# Varying a minibinder against ribose-5-phosphate isomerase A

The target was ribose-5-phosphate isomerase A from Candidatus Altarchaeales.

Target sequence: MDENKLNELRKISGYEAAKFVENNFVVGLGTGRNARCFIDALAERINTENLNITSVPTSKGSEKYASEKGIKIKDMNEILNAETDKNKTYIDIDVDGADQVAEDFSLIKGYGGALTREKVIAKTAKKFICVVDETKISETKKLDVLIPVEVIPFAVNYVRHELKKRYNVNCMVMNKKDKDEIFTTDNGNFIILADFGEISNPKKLEDELNLISGVIENGIFAKRKPDIIIVGRENGVEILKFKNKKDYKKSTK

Starting binder sequence: MRRYDFTLYGNPEPEAIRRFIEKLVKILLEDDDDDDGEYEVSPEVRPGPDGELHLRLDFRPVSDR

Modelled complex:
């Protein structure tokens, strides 16, 4: 599938997600090409419908992109004010892409280096919508790509050693594109890419990685999954909704 | 031509290294927004002084005929 066709599929999913935004929403803005298509669609709606939207970006890159499109930016710490208005400070909707989507709605995110802010925003949001083109849907139905792990620079070698000791996996420290220079996240941290193969229990692995001293966060989104996955396909948009197993158990009694 | 240099740590088994490289190549090819060309990828693995492996990936356009 050529790049022009992929961009069409990204537009389809992004524009569909923009329809979920209502006036006066606080909107989480994802990082990456799929998320940028949503930002484009949101900017169009703001301009044509005169919407009052406040946004919280997942990265400096998304902040710059959205600001250039005229979307109002607000600091995360202004959104979540614990002292005076606990319910009013939540994010209404977060829209973000993924590097892989599994059948159980778990995701891999973080090849752009924004995974920590992405997860914080997703956890704060009342609704989390994942926008992808069809190439991001796992062929094995499981998470099986490289896992990004954000680590403080002080601990990078310790974390590499622990990954080998605990899991015997291959890993590397992410470099800047086309450079012999280590990539630094917006938070001042490093990213380790690690190969766990096919992940049988993504929720357990998400927890275990975060227990290693020096790890800030990892790219497995299995504890906070999207409520909706919007897939751009050649034959149109597909909308997948996460079914609550708690409701299923109630109905079978 | 594009060239990437990495330091690889962990499992030294050749099949595990090959799988890591395949996954990394897929990430690198998908991350290039402005390039829809076909590439021939030439991986090279060399031992490092402290037991790590040095990985070099060369991406050469196939359309250059």
């Amino acid at each position: 599938m050529d790049e022009n066709k992929l961009n069409e599929l990204r537009k389809i999913s992004g524009y569909e997600a923009a329809k979920f935004v209502e006036n006066n929403f606080v909107v989480g803005l994802g990082t990456g090409r799929n998320a940028r298509c949503f930002i484009d669609a949101l900017a169009e709606r703001i301009n044509t419908e005169n919407l009052n939207i406040t946004s919280v970006p997942t990265s400096k890159g998304s902040e710059k992109y959205a600001s250039e499109k005229g979307i109002k930016i607000k600091d995360m710490n202004e959104i979540l004010n614990a002292e005076t208005d606990k319910n009013k400070t939540y994010i209404d909707i977060d829209v973000d892409g993924a590097d892989q989507v599994a059948e159980d709605f778990s995701l891999i995110k973080g090849y752009g280096g924004a995974l920590t802010r992405e997860k914080v925003i997703a956890k704060t949001a009342k609704k989390f919508i994942c926008v992808v083109d069809e190439t991001k849907i796992s062929e094995t139905k499981k998470l099986d790509v490289l896992i990004p792990v954000e680590v403080i620079p002080f601990a990078v070698n310790y974390v590499r050693h622990e990954l080998k000791k605990r899991y015997n996996v291959n890993c590397m420290v992410m470099n800047k594109k086309d450079k012999d220079e280590i990539f630094t996240t917006d938070n001042g941290n490093f990213i380790i890419l690690a190969d766990f193969g096919e992940i049988s229990n993504p929720k357990k692995l998400e927890d275990e990685l975060n227990l290693i001293s020096g790890v800030i966060e990892n790219g497995i989104f299995a504890k906070r999954k999207p409520d909706i996955i919007i897939v751009g396909r050649e034959n149109g948009v597909e909308i997948l909704k996460f079914k609550n197993k708690k409701d299923y158990k109630k109905s079978t009694k | 031509m594009r060239r990437y240099d990495f330091t690889l740590y962990g499992n030294p088994e050749p099949e595990a290294i090959r799988r890591f490289i395949e996954k990394l190549v897929k990430i690198l090819l998908e991350d290039d927004d402005d390039d829809d060309g076909e590439y021939e990828v030439s991986p090279e693995v060399r031992p490092g002084p402290d037991g790590e492996l040095h990985l070099r990936l060369d991406f050469r356009p196939v359309s250059d005929r």

All structures and binding outcomes described here were computed, and none was measured.

## 1. Positions 5, 24, 31 and 36

The first candidate changed the binder's D to E at positions 5, 31 and 36, and L to Q at position 24. Predicted recognition of the target was far poorer than for the starting design, which remained the template, meaning the best design so far.

No reliable bound arrangement emerged. In the binder's helix, L24 had rested against target M172, a nonpolar partner that polar glutamine may suit poorly. With four simultaneous changes, however, the cause could not be assigned.

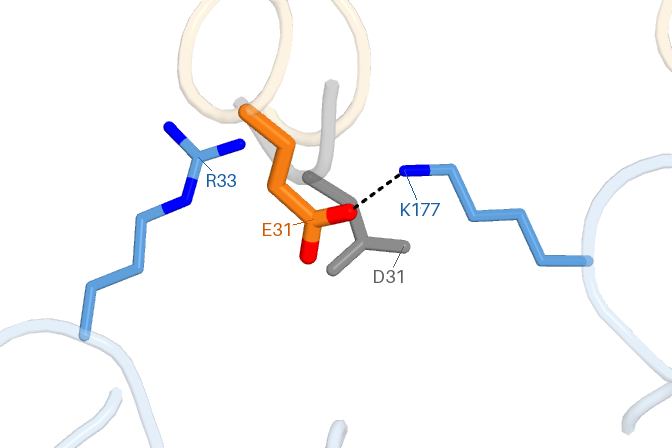
D to E at position 31 near target R33 and K177, with the old side chain gray, the new one orange and target residues blue. In every panel, a dashed line is a polar contact in that particular model; the description keeps to bonds found in a majority of the models.

## 2. Position 27

Applied to this binder, I to V at position 27 was predicted to be highly detrimental to binding, and the template stood.

From the helix, I27 had reached target Y111 and L146. Valine, shorter by one carbon, kept Y111 but lost L146, suggesting that coverage of this hydrophobic patch mattered.

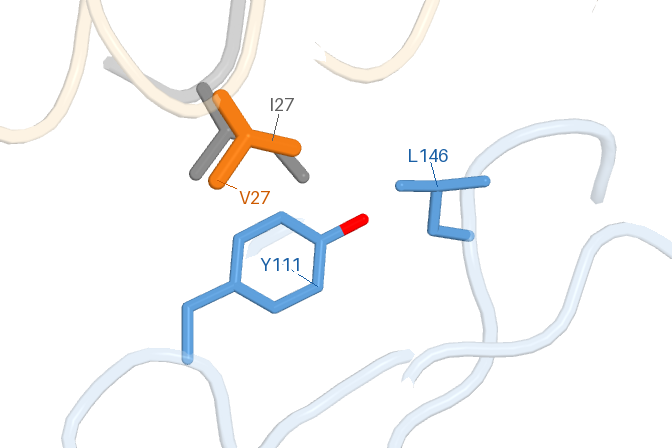
I to V at position 27, beside target Y111 and L146.

## 3. Positions 3, 9, 24 and 30

This candidate combined R to F at position 3, Y to W at position 9, L to I at position 24 and E to D at position 30. The computed effect was very unfavorable for binding, and nothing was kept.

The binder could not be placed with confidence. In its first strand, Y9 had lain against target R160 and shared a backbone hydrogen bond with target C171. Bulkier tryptophan might have disturbed that pairing, although the other changes could equally have been responsible.

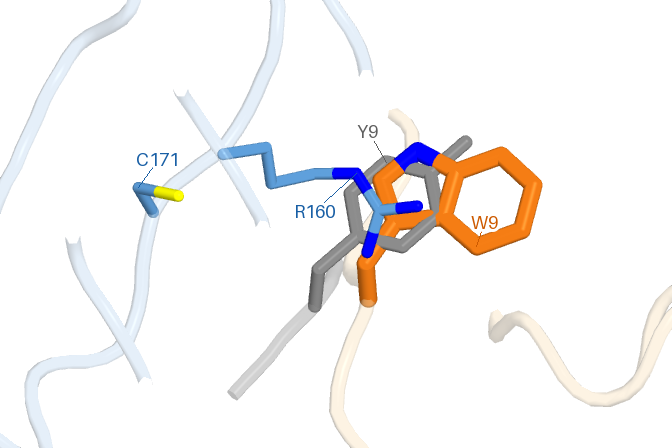
Y to W at position 9, with target R160 and C171.

## 4. Positions 31 and 36

The candidate with D to R at positions 31 and 36 was predicted to bind more strongly, and it became the template.

Binder D31 had only grazed target R33 and K177, whereas R31 packed against K177 and hydrogen-bonded to R33 through its own backbone. Loop residue D36 had brushed target E3, and R36 found no steady partner. Both changes reduced the negative charge of a very acidic stretch of the binder, which may have helped, but neither was tested alone.

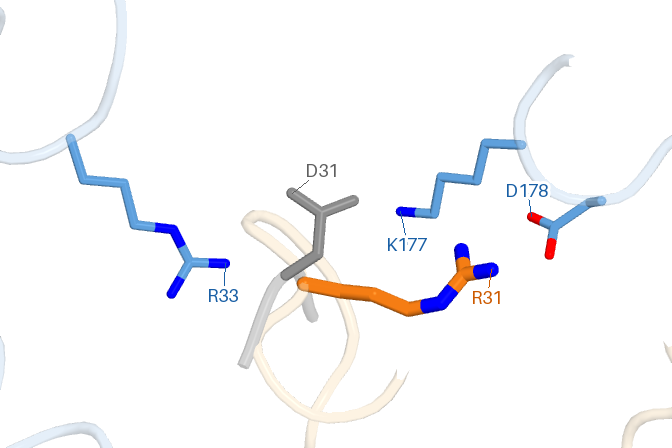
D to R at position 31, near target R33, K177 and D178.

## 5. Positions 8 and 9

With L to V at position 8 and Y to K at position 9, modelled recognition of the target was much poorer. Both changes were dropped.

There was no dependable complex to inspect. In the template, strand residue L8 touched target N170, and Y9 lay against target R160 and K164. Lysine could have been repelled by those positive neighbors, though a cost from valine could not be excluded.

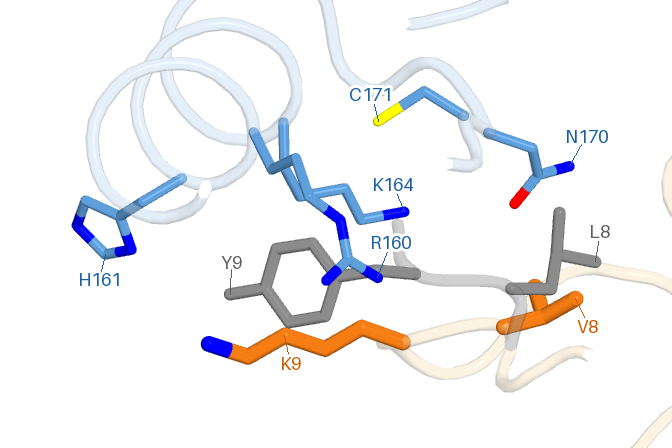
Y to K at position 9 and L to V at position 8, with target R160, K164, N170 and C171.

## 6. Positions 27 and 33

Applied together, I to V at position 27 and D to I at position 33 were predicted to be roughly neutral for binding, so the template stayed.

V27 again lost target L146, and loop residue I33 gave up the salt bridge between D33 and target K177. This time, however, binder L24 picked up L146, and binder R31 hydrogen-bonded to the backbone of target N175. Those gains may have offset the shorter side chain that proved so costly in candidate 2.

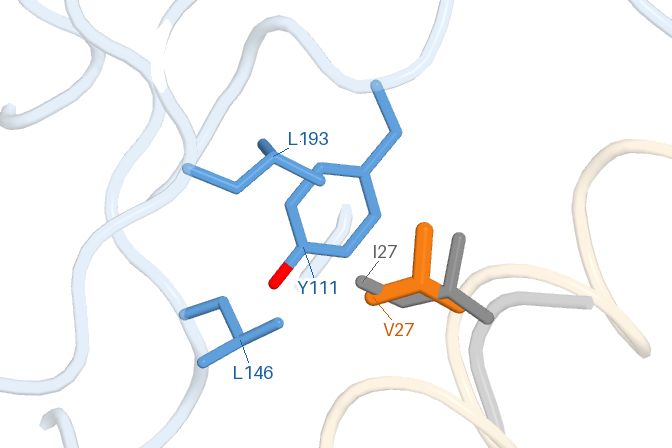
I to V at position 27, with target Y111, L146 and L193.

## 7. Positions 4, 11, 16 and 20

Next came Y to M at position 4, N to Q at position 11, A to V at position 16 and F to L at position 20. The predicted effect on binding was strongly unfavorable, and the candidate was set aside.

Its placement on the target was uncertain. Helix residue F20 had nestled among target L146, N170, C171, M172 and D195. Leucine may have been unable to cover the same surface as the flat ring, but its effect was not isolated.

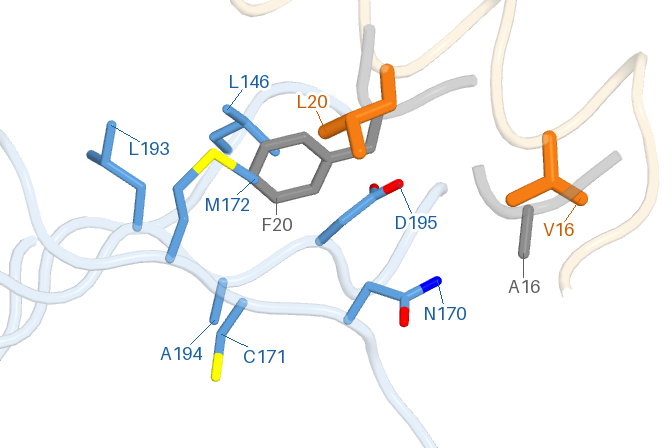
F to L at position 20 and A to V at position 16, near target L146, N170, M172 and D195.

## 8. Positions 8, 20, 23 and 24

The candidate carrying L to K at position 8, F to Y at position 20, K to H at position 23 and L to M at position 24 was predicted to bind far less strongly. The template was retained.

No convincing binding arrangement was found. Binder K23 had formed a salt bridge with target D195, hydrogen-bonded to the backbone of target D144 and leaned on target V145 and L146. Histidine, shorter and mostly uncharged, would struggle to do all this, while tyrosine added a hydroxyl to the closely surrounded ring at position 20. Both explanations remained tentative.

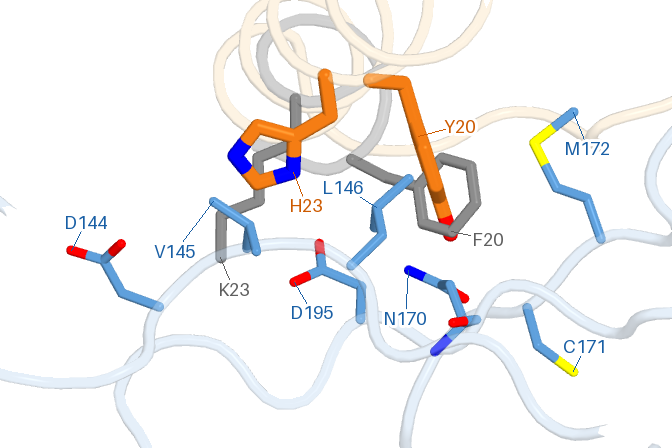
F to Y at position 20 and K to H at position 23, with target D144, L146, M172 and D195.

## 9. Positions 8 and 17

In the candidate with L to H at position 8 and I to A at position 17, predicted recognition was far poorer, and neither change was kept.

H8 still packed against target N170, and A17 skimmed it as I17 had, so the contacts did not explain the decline. Losing two large hydrophobic side chains might have loosened the binder's own fold.

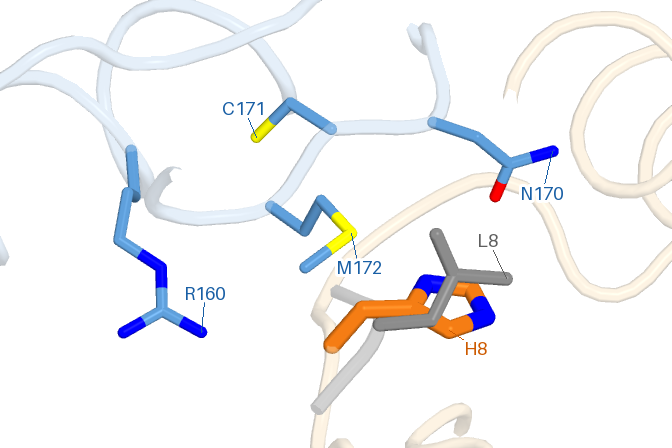
L to H at position 8, near target R160, N170, C171 and M172.

## 10. Positions 5, 24, 33 and 52

Applied as a set, D to N at positions 5 and 33, L to H at position 24 and E to F at position 52 were predicted to be severely detrimental to binding. All were discarded.

The complex could not be modelled reliably. The changes removed the charges behind the salt bridges from binder D33 to target K177 and from binder E52 to target R160. They also put a polar ring where L24 had met target M172. These possible costs could not be separated.

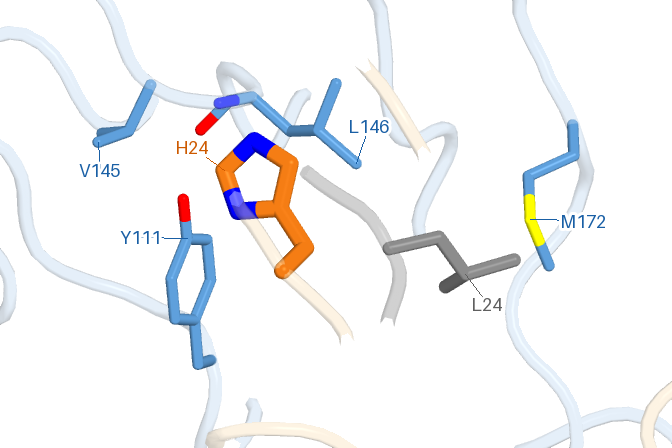
L to H at position 24, overlaid on the template's pose beside target Y111, V145, L146 and M172.

## 11. Position 11

For N to M at position 11, the computed effect on binding was sharply unfavorable, leaving the template in place.

Like N11, M11 touched target N168 and used its backbone to hydrogen-bond to target N170. The contacts therefore offered no explanation. Asparagine readily adopts turn geometries that most residues avoid, so it may have supported the shape of this loop.

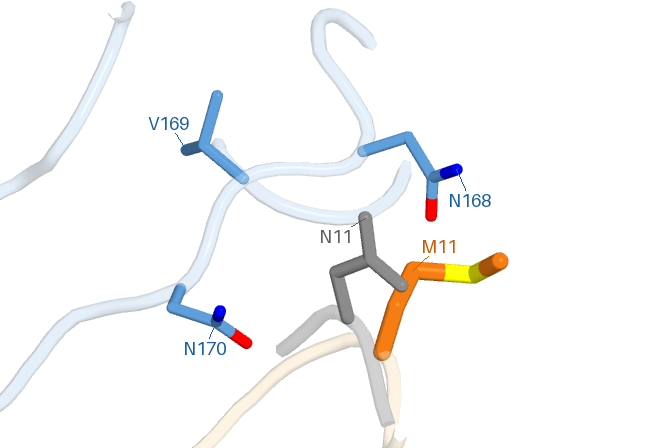
N to M at position 11, beside target N168, V169 and N170.

## 12. Position 9

The candidate with Y to L at position 9 was predicted to bind about as strongly as the template and did not replace it.

L9 preserved the packing against target R160 and K164 and the backbone bond with target C171, while binder F6 gained contact with target N175. An aromatic ring was apparently unnecessary. Arginine and lysine have long hydrocarbon stems on which leucine can also rest.

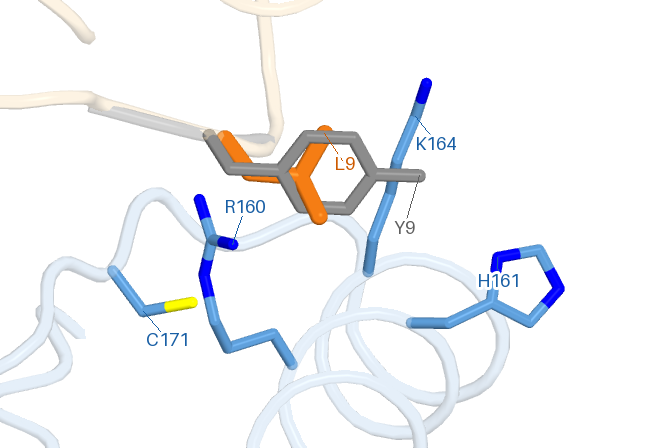
Y to L at position 9, with target R160, H161, K164 and C171.

## 13. Position 30

With E to R at position 30, predicted recognition of the target was essentially intact. The template kept E30.

This helix residue traded a salt bridge with target K136 for a hydrogen bond from its backbone to target R33. Tolerance of a full charge reversal suggested that the salt bridge was dispensable or readily compensated.

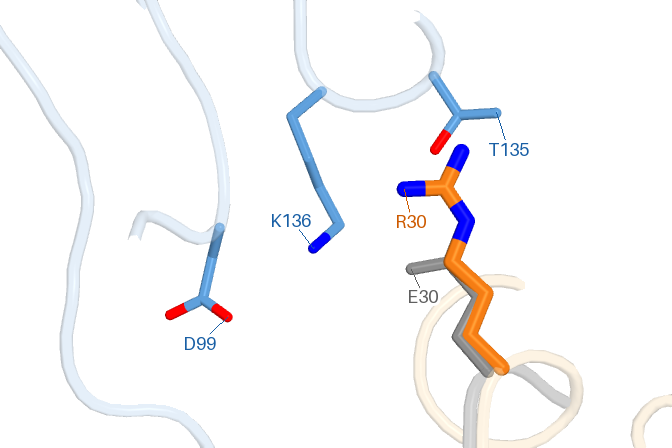
E to R at position 30, near target D99, T135 and K136.

## 14. Position 9

Applied alone, Y to N at position 9 was predicted to be very detrimental to binding and was not adopted.

The binder no longer had a well-defined place on the target. Asparagine offered the same backbone atoms for bonding to target C171, which pointed to its short, polar side chain as the problem. Together with candidate 12, this suggested a need for nonpolar bulk against target R160 and K164.

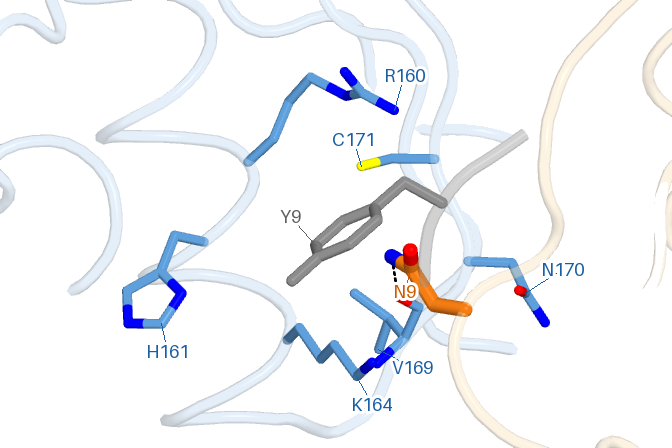
Y to N at position 9, with target R160, H161, K164 and C171.

## 15. Positions 5, 16, 20 and 30

This candidate joined D to P at position 5, A to V at position 16, F to I at position 20 and E to A at position 30. The modelled effect was highly unfavorable for binding, and the template held.

No trustworthy complex resulted. Proline lacks a backbone amide hydrogen and could have disrupted the first strand. As in candidate 7, the F20 ring was also removed while position 16, close to target N170 and D195, grew larger, so those two effects remained entangled.

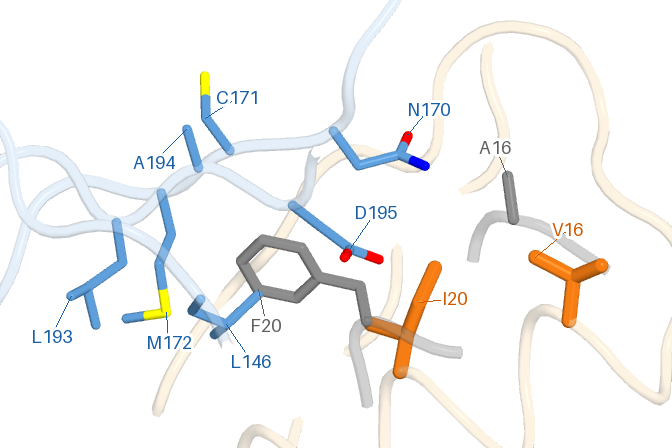
F to I at position 20 and A to V at position 16, near target L146, N170, M172 and D195.

## 16. Positions 5, 9, 16 and 60

The candidate with D to H at position 5, Y to L at position 9, A to S at position 16 and R to I at position 60 was predicted to bind more strongly. It became the template, carrying all four changes forward.

Binder D5 had sat near the like charge of target D180. H5 instead packed against and hydrogen-bonded to D180, and its backbone bonded to target N175 and D180. L9 added target H161 to the partners of Y9, S16 stayed marginal, and position 60 still made no lasting contact. Elsewhere, binder Y4 settled against target D178, and binder R36 formed a salt bridge with target E3.

Since L9 alone had been neutral, relief of repulsion at position 5 was a plausible explanation, though no candidate isolated it.

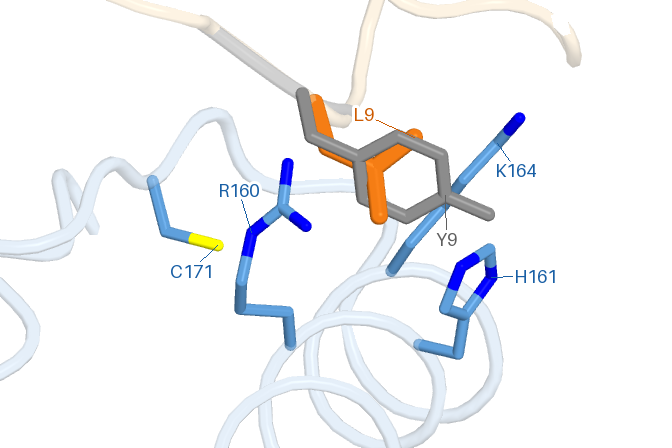
Y to L at position 9, beside target R160, H161, K164 and C171.

## 17. Position 33

In the candidate with D to I at position 33, predicted recognition of the target was better, making it the new template.

The salt bridge to target K177 disappeared, and I33 had no steady partner, so local contacts did not explain the gain. Binder L8 newly reached target M172, hinting at an indirect adjustment. A benefit from I33 could also have masked the cost of V27 in candidate 6.

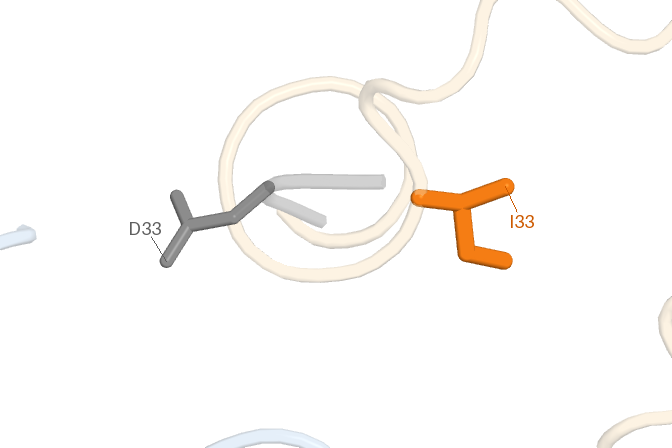
D to I at position 33, with the earlier binder laid onto the new pose and no target residue near enough to draw.

## What the predictions favored

Candidate 17 was the best overall, with a confidently modelled interface and far better predicted binding than the starting design. It carried H5, L9, S16, R31, I33, R36 and I60.

Final binder sequence: MRRYHFTLLGNPEPESIRRFIEKLVKILLERDIDDRGEYEVSPEVRPGPDGELHLRLDFIPVSDR

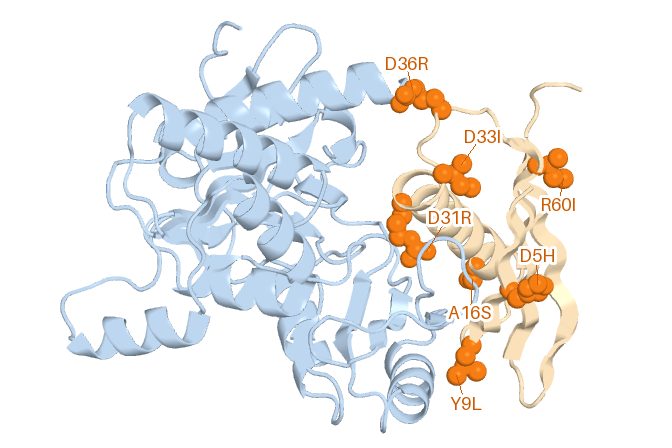
The final complex, with the target pale blue, the binder pale orange and side chains differing from the start as orange spheres.

The predictions favored a strand and a helix working together. On the strand, position 9 paired with the backbone of target C171 and did well with leucine or tyrosine against target R160 and K164. Binder F6 and L8 covered target M172, and asparagine was preferred to methionine at loop position 11.

On the helix, the favored designs kept aromatic F20 and hydrophobic L24 and I27 over the patch formed by target Y111, L146 and M172, with positive K23 reaching target D195. Support for positions 20, 23 and 24 came only from contacts and combined changes.

Around this core, the predictions favored fewer acidic residues: isoleucine at position 33 and, within combinations, histidine at position 5 and arginine at positions 31 and 36. Position 30 accepted either charge. They argued against a small polar residue at position 9, against shortening I27 without otherwise covering target L146, and against changing several core residues at once.